# A minibinder against 6,7-dimethyl-8-ribityllumazine synthase

An arginine stands out from a helix near the C-terminus of the target, offering both a charged tip and a long aliphatic stem. The site around it also takes in a β-strand and a second, partly hydrophobic helix. The target is 6,7-dimethyl-8-ribityllumazine synthase from Gammaproteobacteria, an enzyme of riboflavin biosynthesis, and the binder is an 83-residue miniprotein. All structures and binding outcomes described here come from computation, not measurement.

Target sequence: MRSRASAWKSSSSSMRGTSTVAAGASNPKILVVTADYYEDLGKLLEKGARERFLEAGVAEERILLRRVPGCWELPLEVRRLVRLHAPDAVAALGVLIRGETDHYDHIARECCAGLMRVGLEEDIHVALGVLTCRNRAQAEDRCGVRSPERNKGREAANAILRILPADSG

Starting binder sequence: DDDDDDEEAEEIRRLGEELAARAKERFGPDYEAVLPYGDDDDGRFYGMLIIWPSKEDFGDSVFLLLPLRTPERVRRTIALVER

A model of the two together, with the target as the first chain:
């Protein structure tokens, strides 16, 4: 018997037709979750993303900013916040530096895989700005210390903005 | 018994290839897309990962996950990219 299709009907049907796409495009709800193990670098990534969304016209009250202690905590907290706030997209930000972050390779792999799993299971676009750096100077460059345009938090926001509805049409 | 699942998965694959082609025109030559994952008995993930600007230094790339859960969702994403 084909009972599997019936068992898959939990909350997916609530997405149909209730979306206010036009209002969402002019005022999308954005979730930015930043791991701040390197607090100074995390602040730069978050600022880069936030500023880029503001430049695009996203209202400040529609940009939800949250922090976690480290990249290991990103997948679980992102899932929780997505279920709580139902954002239109997520930017997940963090920094890992080889030689300074204990268990660097393991954390990098599991963090990214977990975030991909959350995006697929919650049916939401996730931009990953989880930086895997060889040293601190490289991390600083990617956080825009020398050039704000190289800020990978800003680039994560750019990626989201390419796929959000642009306007009411 | 699996014909419907195979047809949907194949349609998602074809639409994913179209999305990748449209994204290439929209995002430029420095991106790469990973086509949808297959399924297994216990679970599956249908998604496309867009990587830019370059693969040579993955630490300098941004990754964007696009869920490819249904053909309808993929068609919507194609329409957004084509704008």
């Amino acid at each position: 018997m084909r009972s599997r299709a019936s068992a898959w009907k939990s909350s997916s049907s609530s997405m149909r037709g209730t979306s206010t796409v036009a209002a969402g495009a002019s005022n999308p709800k954005i979730l930015v979750v930043t791991a701040d193990y390197y607090e100074d670098l995390g602040k730069l990534l978050e600022k880069g993303a936030r500023e880029r969304f503001l430049e695009a016209g996203v209202a400040e009250e529609r940009i939800l900013l949250r922090r976690v202690p480290g990249c290991w905590e990103l997948p679980l907290e992102v899932r929780r916040l997505v279920r709580l706030h139902a954002p239109d997209a997520v930017a997940a930000l963090g920094v890992l530096i080889r030689g300074e972050t204990d268990h660097y390779d393991h954390i990098a792999r599991e963090c990214c895989a977990g975030l991909m799993r959350v995006g697929l299971e919650e049916d939401i676009h996730v931009a990953l700005g989880v930086l895997t750096c060889r040293n601190r100077a490289q991390a600083e460059d990617r956080c825009g210390v020398r050039s704000p345009e190289r800020n990978k938090g800003r680039e994560a926001a750019n990626a989201i903005l390419r796929i959000l509805p642009a306007d009411s049409g | 018994d699996d014909d419907d699942d195979d047809e949907e998965a194949e349609e998602i694959r074809r639409l994913g290839e179209e999305l990748a082609a449209r994204a290439k025109e929209r995002f430029g030559p420095d991106y790469e897309a990973v086509l949808p994952y297959g399924d297994d008995d216990d679970g599956r993930f249908y998604g496309m990962l867009i990587i830019w600007p370059s693969k040579e230094d993955f630490g300098d790339s941004v990754f964007l996950l696009l869920p490819l859960r249904t053909p309808e969702r993929v068609r919507r994403t194609i329409a957004l990219v084509e704008r």

In the starting model, the binder's strand 3 pairs with the target through backbone hydrogen bonds, from Phe63 to target Leu128 and from Leu65 to target Val126. Binder Phe27 rests against the arginine, Arg162. Each trial makes its substitutions in the running best and is compared with it.

## Helix 2 and the central strands

Trial 1, L80Q, gives a predicted gain and becomes the running best. In helix 2, Leu80 packs against target Pro165, whereas Gln80 lies against target Ile163. Glutamine may suit this margin of the site because its methylenes can pack while its amide stays solvated.

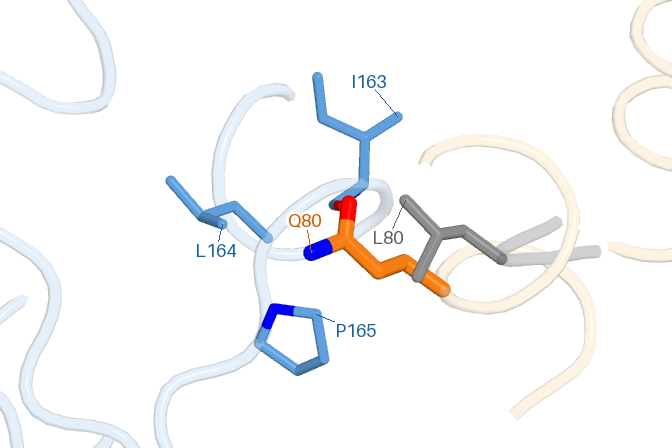
L80Q beside target Ile163, Leu164 and Pro165, with the old side chain gray, the new one orange and target residues blue. These views use one predicted model apiece and draw its polar contacts as dashes; only those that persist from model to model count as bonds in the text.

Trial 2 combines L66A with R83G, and predicted affinity falls sharply. Leu66 in strand 3 normally packs against target His125 and Ile163, while the terminal Arg83 only grazes target Asp167. The variant cannot be placed reliably on the target. Shortening the leucine is the likelier cause, although neither substitution is tested alone.

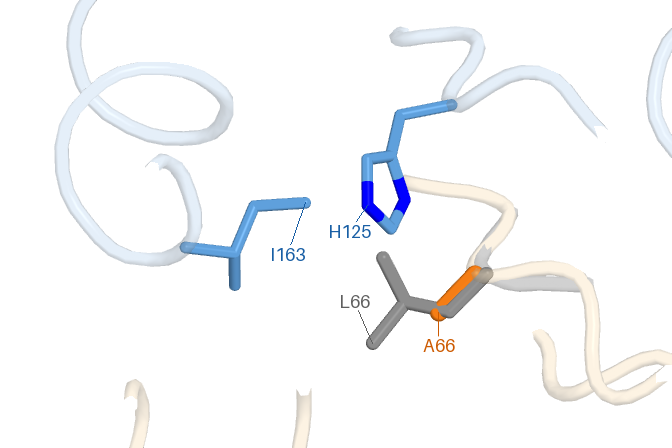
L66A with target His125 and Ile163.

In trial 3, G47F brings a predicted loss. Gly47 in strand 2 scarcely reaches target Leu120, and the new ring contacts both Leu120 and Met116. However, binder Leu49 loses Met116 and binder Leu65 loses Leu120, suggesting that the added bulk displaces existing packing.

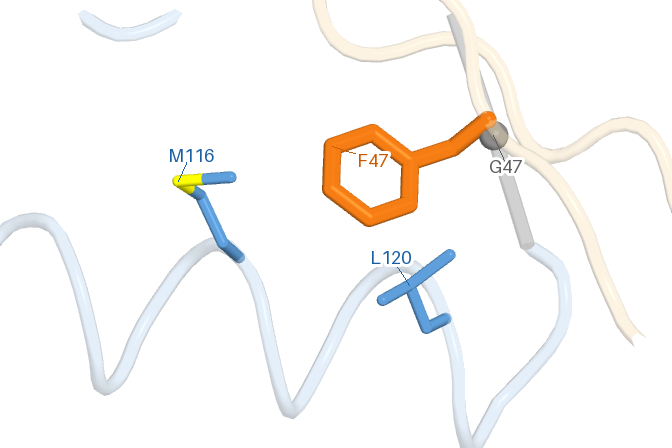
G47F with target Met116 and Leu120.

With F63Y in trial 4, predicted affinity is essentially unchanged, and the running best stays. Tyrosine keeps both the backbone hydrogen bond and the packing that Phe63 makes with target Leu128, so the extra hydroxyl appears to be tolerated without adding anything.

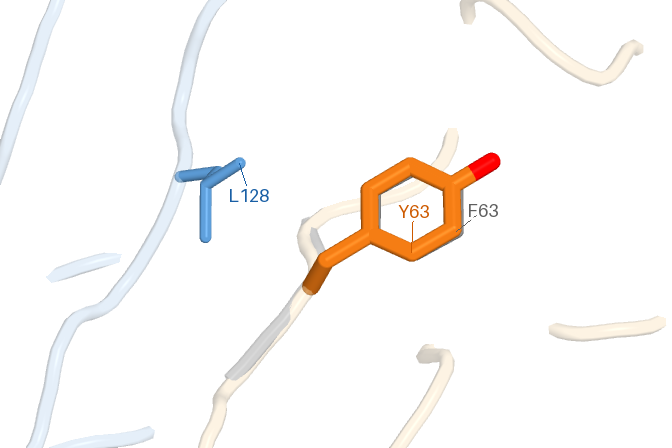
F63Y with target Leu128.

## Helix 1 and the strand 3 region

Trial 5 introduces F27H in helix 1, and predicted affinity falls. Histidine still lies against target Arg162 and adds a hydrogen bond to it, but the pose shifts. Binder Trp52 loses Arg162, and Met48 replaces Leu49 against target Met116. The hydrogen bond seems a poor trade for a larger, nonpolar ring.

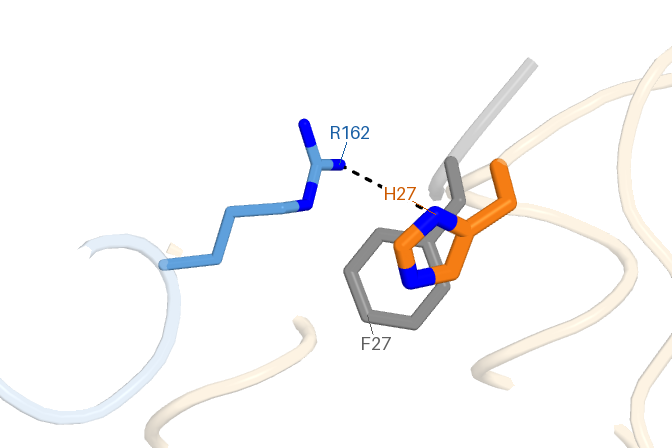
F27H with target Arg162.

Pairing F63Y with R69E in trial 6 produces a large predicted loss. Arg69, in the loop after strand 3, hydrogen-bonds to the backbone of target Leu120 and Glu121 and packs against Asp123. No dependable pose emerges for the variant. Because F63Y alone is neutral, R69E is the probable cause: glutamate cannot donate those hydrogen bonds and brings negative charge to an acidic patch.

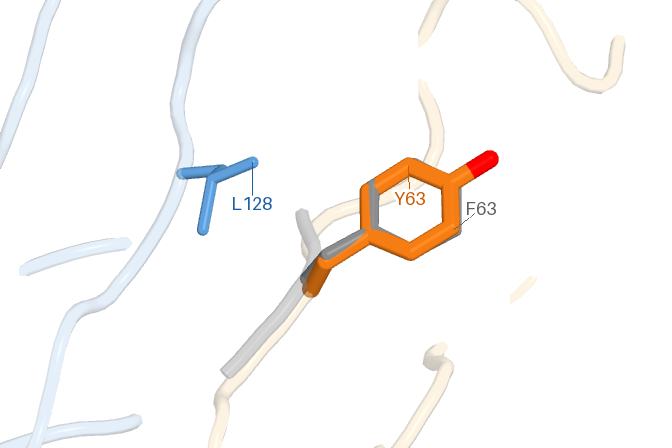
F63Y, one of this trial's substitutions, with target Leu128.

Trial 7, E18R with K24A, yields a predicted gain, and both substitutions are carried forward. Neither helix 1 position touches the target consistently, before or after. The pose shifts and binder Tyr37 comes to pack against target Met116, but the contacts do not show how either substitution contributes.

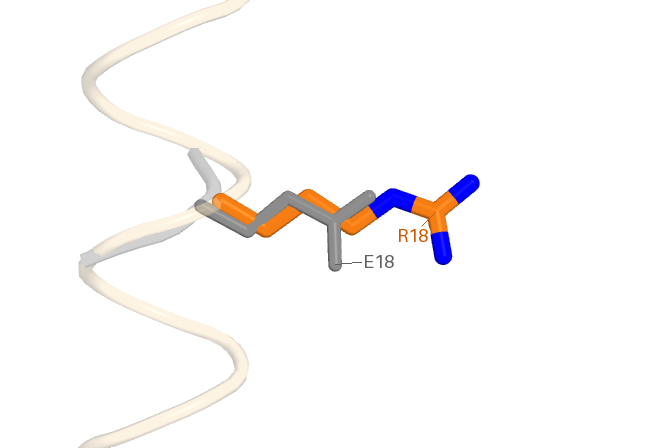
E18R, with the old binder laid onto the new pose and no target residue close enough to be drawn.

Predicted affinity falls in trial 8, which combines Y37F and F63V. Phe37 in strand 1 keeps the tyrosine's contact with target Met116, and Val63 keeps the backbone hydrogen bond to target Leu128. The pose moves, yet these preserved contacts leave the loss unexplained.

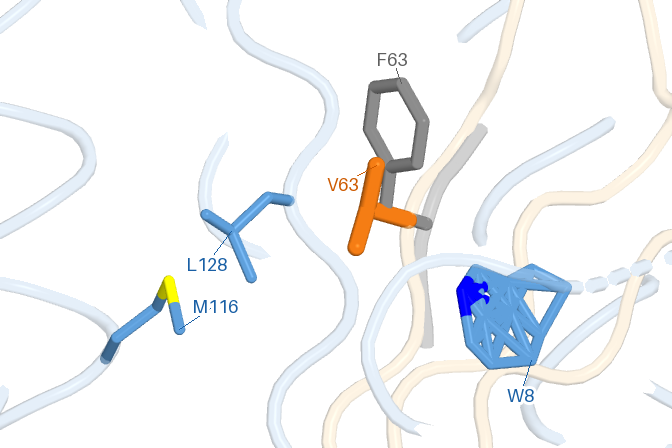
F63V with target Trp8, Met116 and Leu128.

## The acidic loop and the helical contacts

D40N and D57N together give a predicted loss in trial 9. Position 40 has no lasting target contact in either form. Asp57, in the loop before strand 3, forms salt bridges with target Arg134 and Arg142, which the neutral asparagine gives up. The pose also shifts, taking binder Tyr37 and Leu49 off target Met116. Lost charge pairing is a plausible cause, though D57N is not isolated.

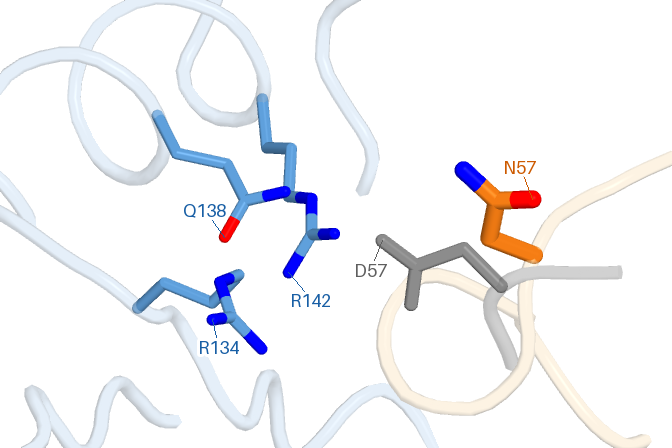
D57N with target Arg134, Gln138 and Arg142.

Trial 10 joins F27H to G47Q, and predicted affinity drops steeply. Phe27 now packs against target Ala159, Arg162 and Ile163, of which histidine retains only Arg162. Gln47 goes beyond the glycine's glancing contact, packing on target Leu120 and hydrogen-bonding to the Met116 backbone. As with Phe47, binder Leu49 leaves Met116, here along with Tyr37. Both positions have already shown predicted losses when changed singly, so both may contribute.

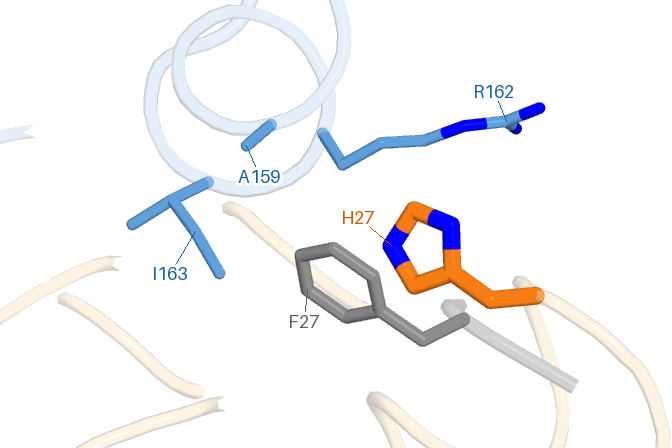
F27H with target Ala159, Arg162 and Ile163.

In trial 11, D60N with the reversion Q80L results in a predicted loss. Asn60 keeps the loop's backbone hydrogen bond to target Lys152, but the salt bridge from Asp60 to target Arg142 becomes a neutral hydrogen bond. Gln80 packs against target Leu164 in the running best, whereas Leu80 only brushes Ile163, Leu164 and Pro165 in the shifted pose. Either change could be responsible, and the result agrees with trial 1.

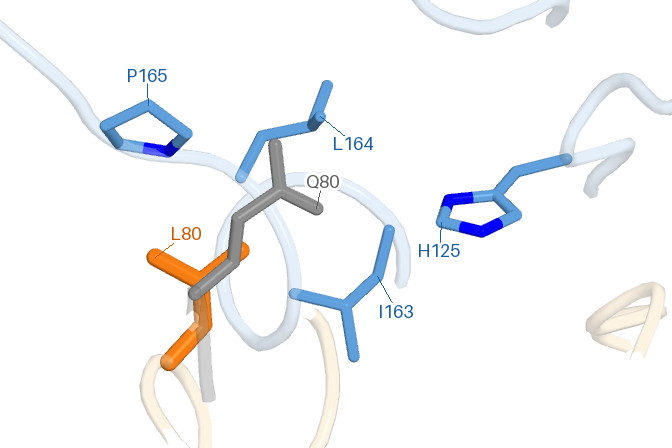
Q80L with target His125, Ile163, Leu164 and Pro165.

F27N alone causes a large predicted loss in trial 12. Asparagine hydrogen-bonds to target Arg162 but gives up the ring's packing on Ala159, Arg162 and Ile163. As the pose shifts, binder Arg26 loses its backbone hydrogen bond to Arg162, and binder Val81 loses Ile163. Hydrophobic coverage of this helix appears to matter more than a polar bond to the arginine.

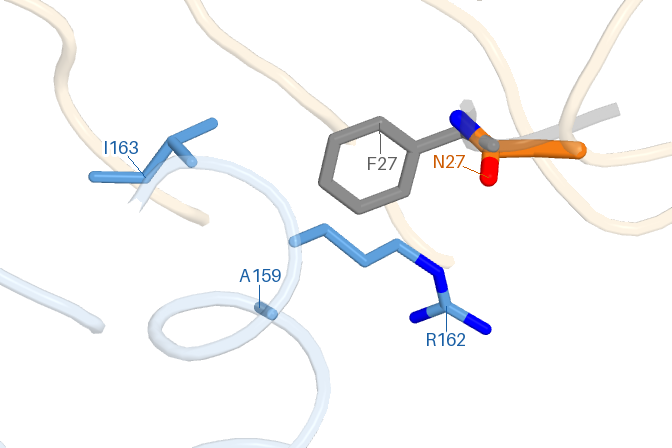
F27N with target Ala159, Arg162 and Ile163.

## The sheet and its flanks

Trial 13, P36Q with L65V, gives a predicted gain, and the pair enters the running best. Position 36 in strand 1 makes no persistent target contact with either residue. Leu65 packs against target Met116, Gly119 and Leu120, while Val65 packs against Leu128 and preserves the backbone bond to Val126.

In the adjusted pose, binder Tyr46 reaches target Leu120, and binder Tyr31 and Arg26 hydrogen-bond to target Arg162, the latter to its backbone. Binder Tyr37 and Leu49 leave Met116. Valine favors strands and removing a proline frees a backbone amide, so either substitution could help the sheet settle.

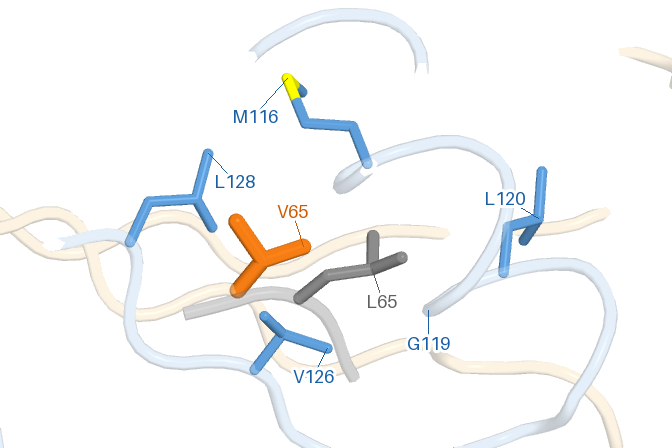
L65V with target Met116, Gly119, Leu120, Val126 and Leu128.

Predicted affinity falls sharply with F27Y and D60P in trial 14. Tyr27 keeps the phenylalanine's packing and adds a hydrogen bond to the backbone of target Ala159. Pro60 abandons the aspartate's salt bridge with target Arg142 and only skims that residue and Thr132. Elsewhere, binder Arg26 and Tyr31 lose contacts with target Arg162, and binder Leu64 loses Ile163. An uncharged, stiffened loop could explain the loss, but so could a hydroxyl that unsettles its neighbors.

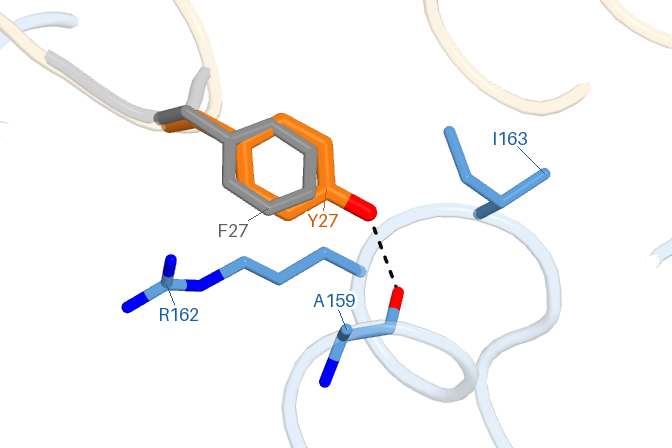
F27Y with target Ala159, Arg162 and Ile163, the old binder laid onto the new pose.

Trial 15, Y37F with K55D, leaves predicted affinity about level and is not retained. Neither the strand 1 position nor the loop position engages the target steadily, before or after. The pose shifts and binder Met48 loses target Met116, at no evident net cost.

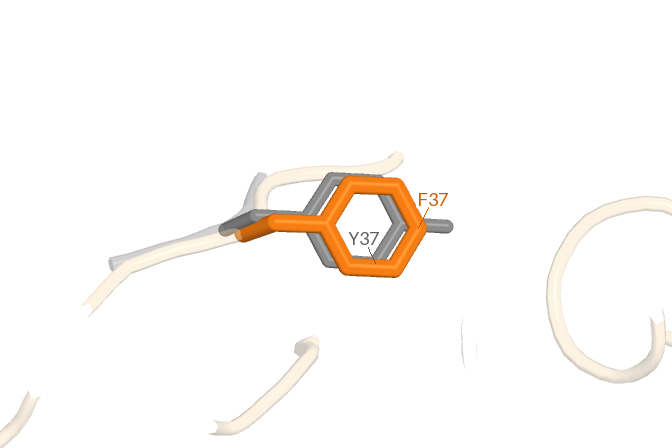
Y37F, with no target residue close enough to be drawn.

## The assembled interface

The best design overall comes from trial 13 and carries E18R, K24A, P36Q, L65V and L80Q. It shows a large predicted gain over the start, and its interface is modelled with confidence.

Final binder sequence: DDDDDDEEAEEIRRLGERLAARAAERFGPDYEAVLQYGDDDDGRFYGMLIIWPSKEDFGDSVFLVLPLRTPERVRRTIAQVER

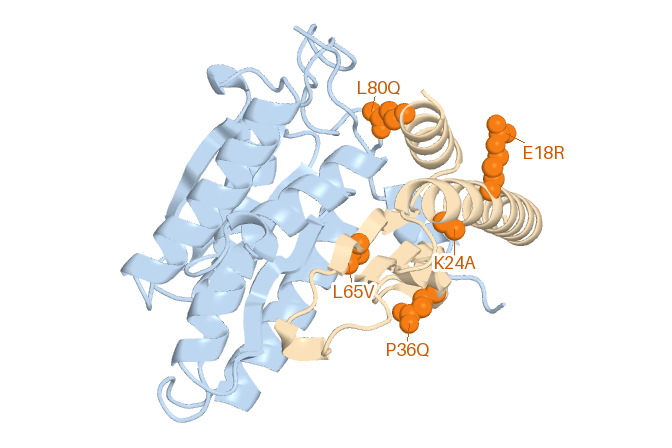
The final complex, with the target pale blue, the binder pale orange and side chains that differ from the start as orange spheres.

The predictions favor a binder whose strand 3 pairs with target Val126 and Leu128. That strand carries an aromatic residue at 63, valine at 65, and leucines at 64 and 66 that cover target Ala127, His125 and Ile163. Phenylalanine at 27 suits the surface formed by target Ala159, Arg162 and Ile163, with binder Arg26 and Tyr31 supplying hydrogen bonds to Arg162. Binder Tyr46 and Met48 cover target Leu120 and Met116, and glutamine is preferred to leucine at 80.

At the edges, the models favor complementary charge: aspartates at 57 and 60 in the loop facing target Arg142, and arginines at 69 and 73 near target Asp123. They disfavor smaller polar residues at 27, bulk at 47 and negative charge at 69. On evidence from paired substitutions only, they also argue against shortening Leu66 or neutralizing the acidic loop.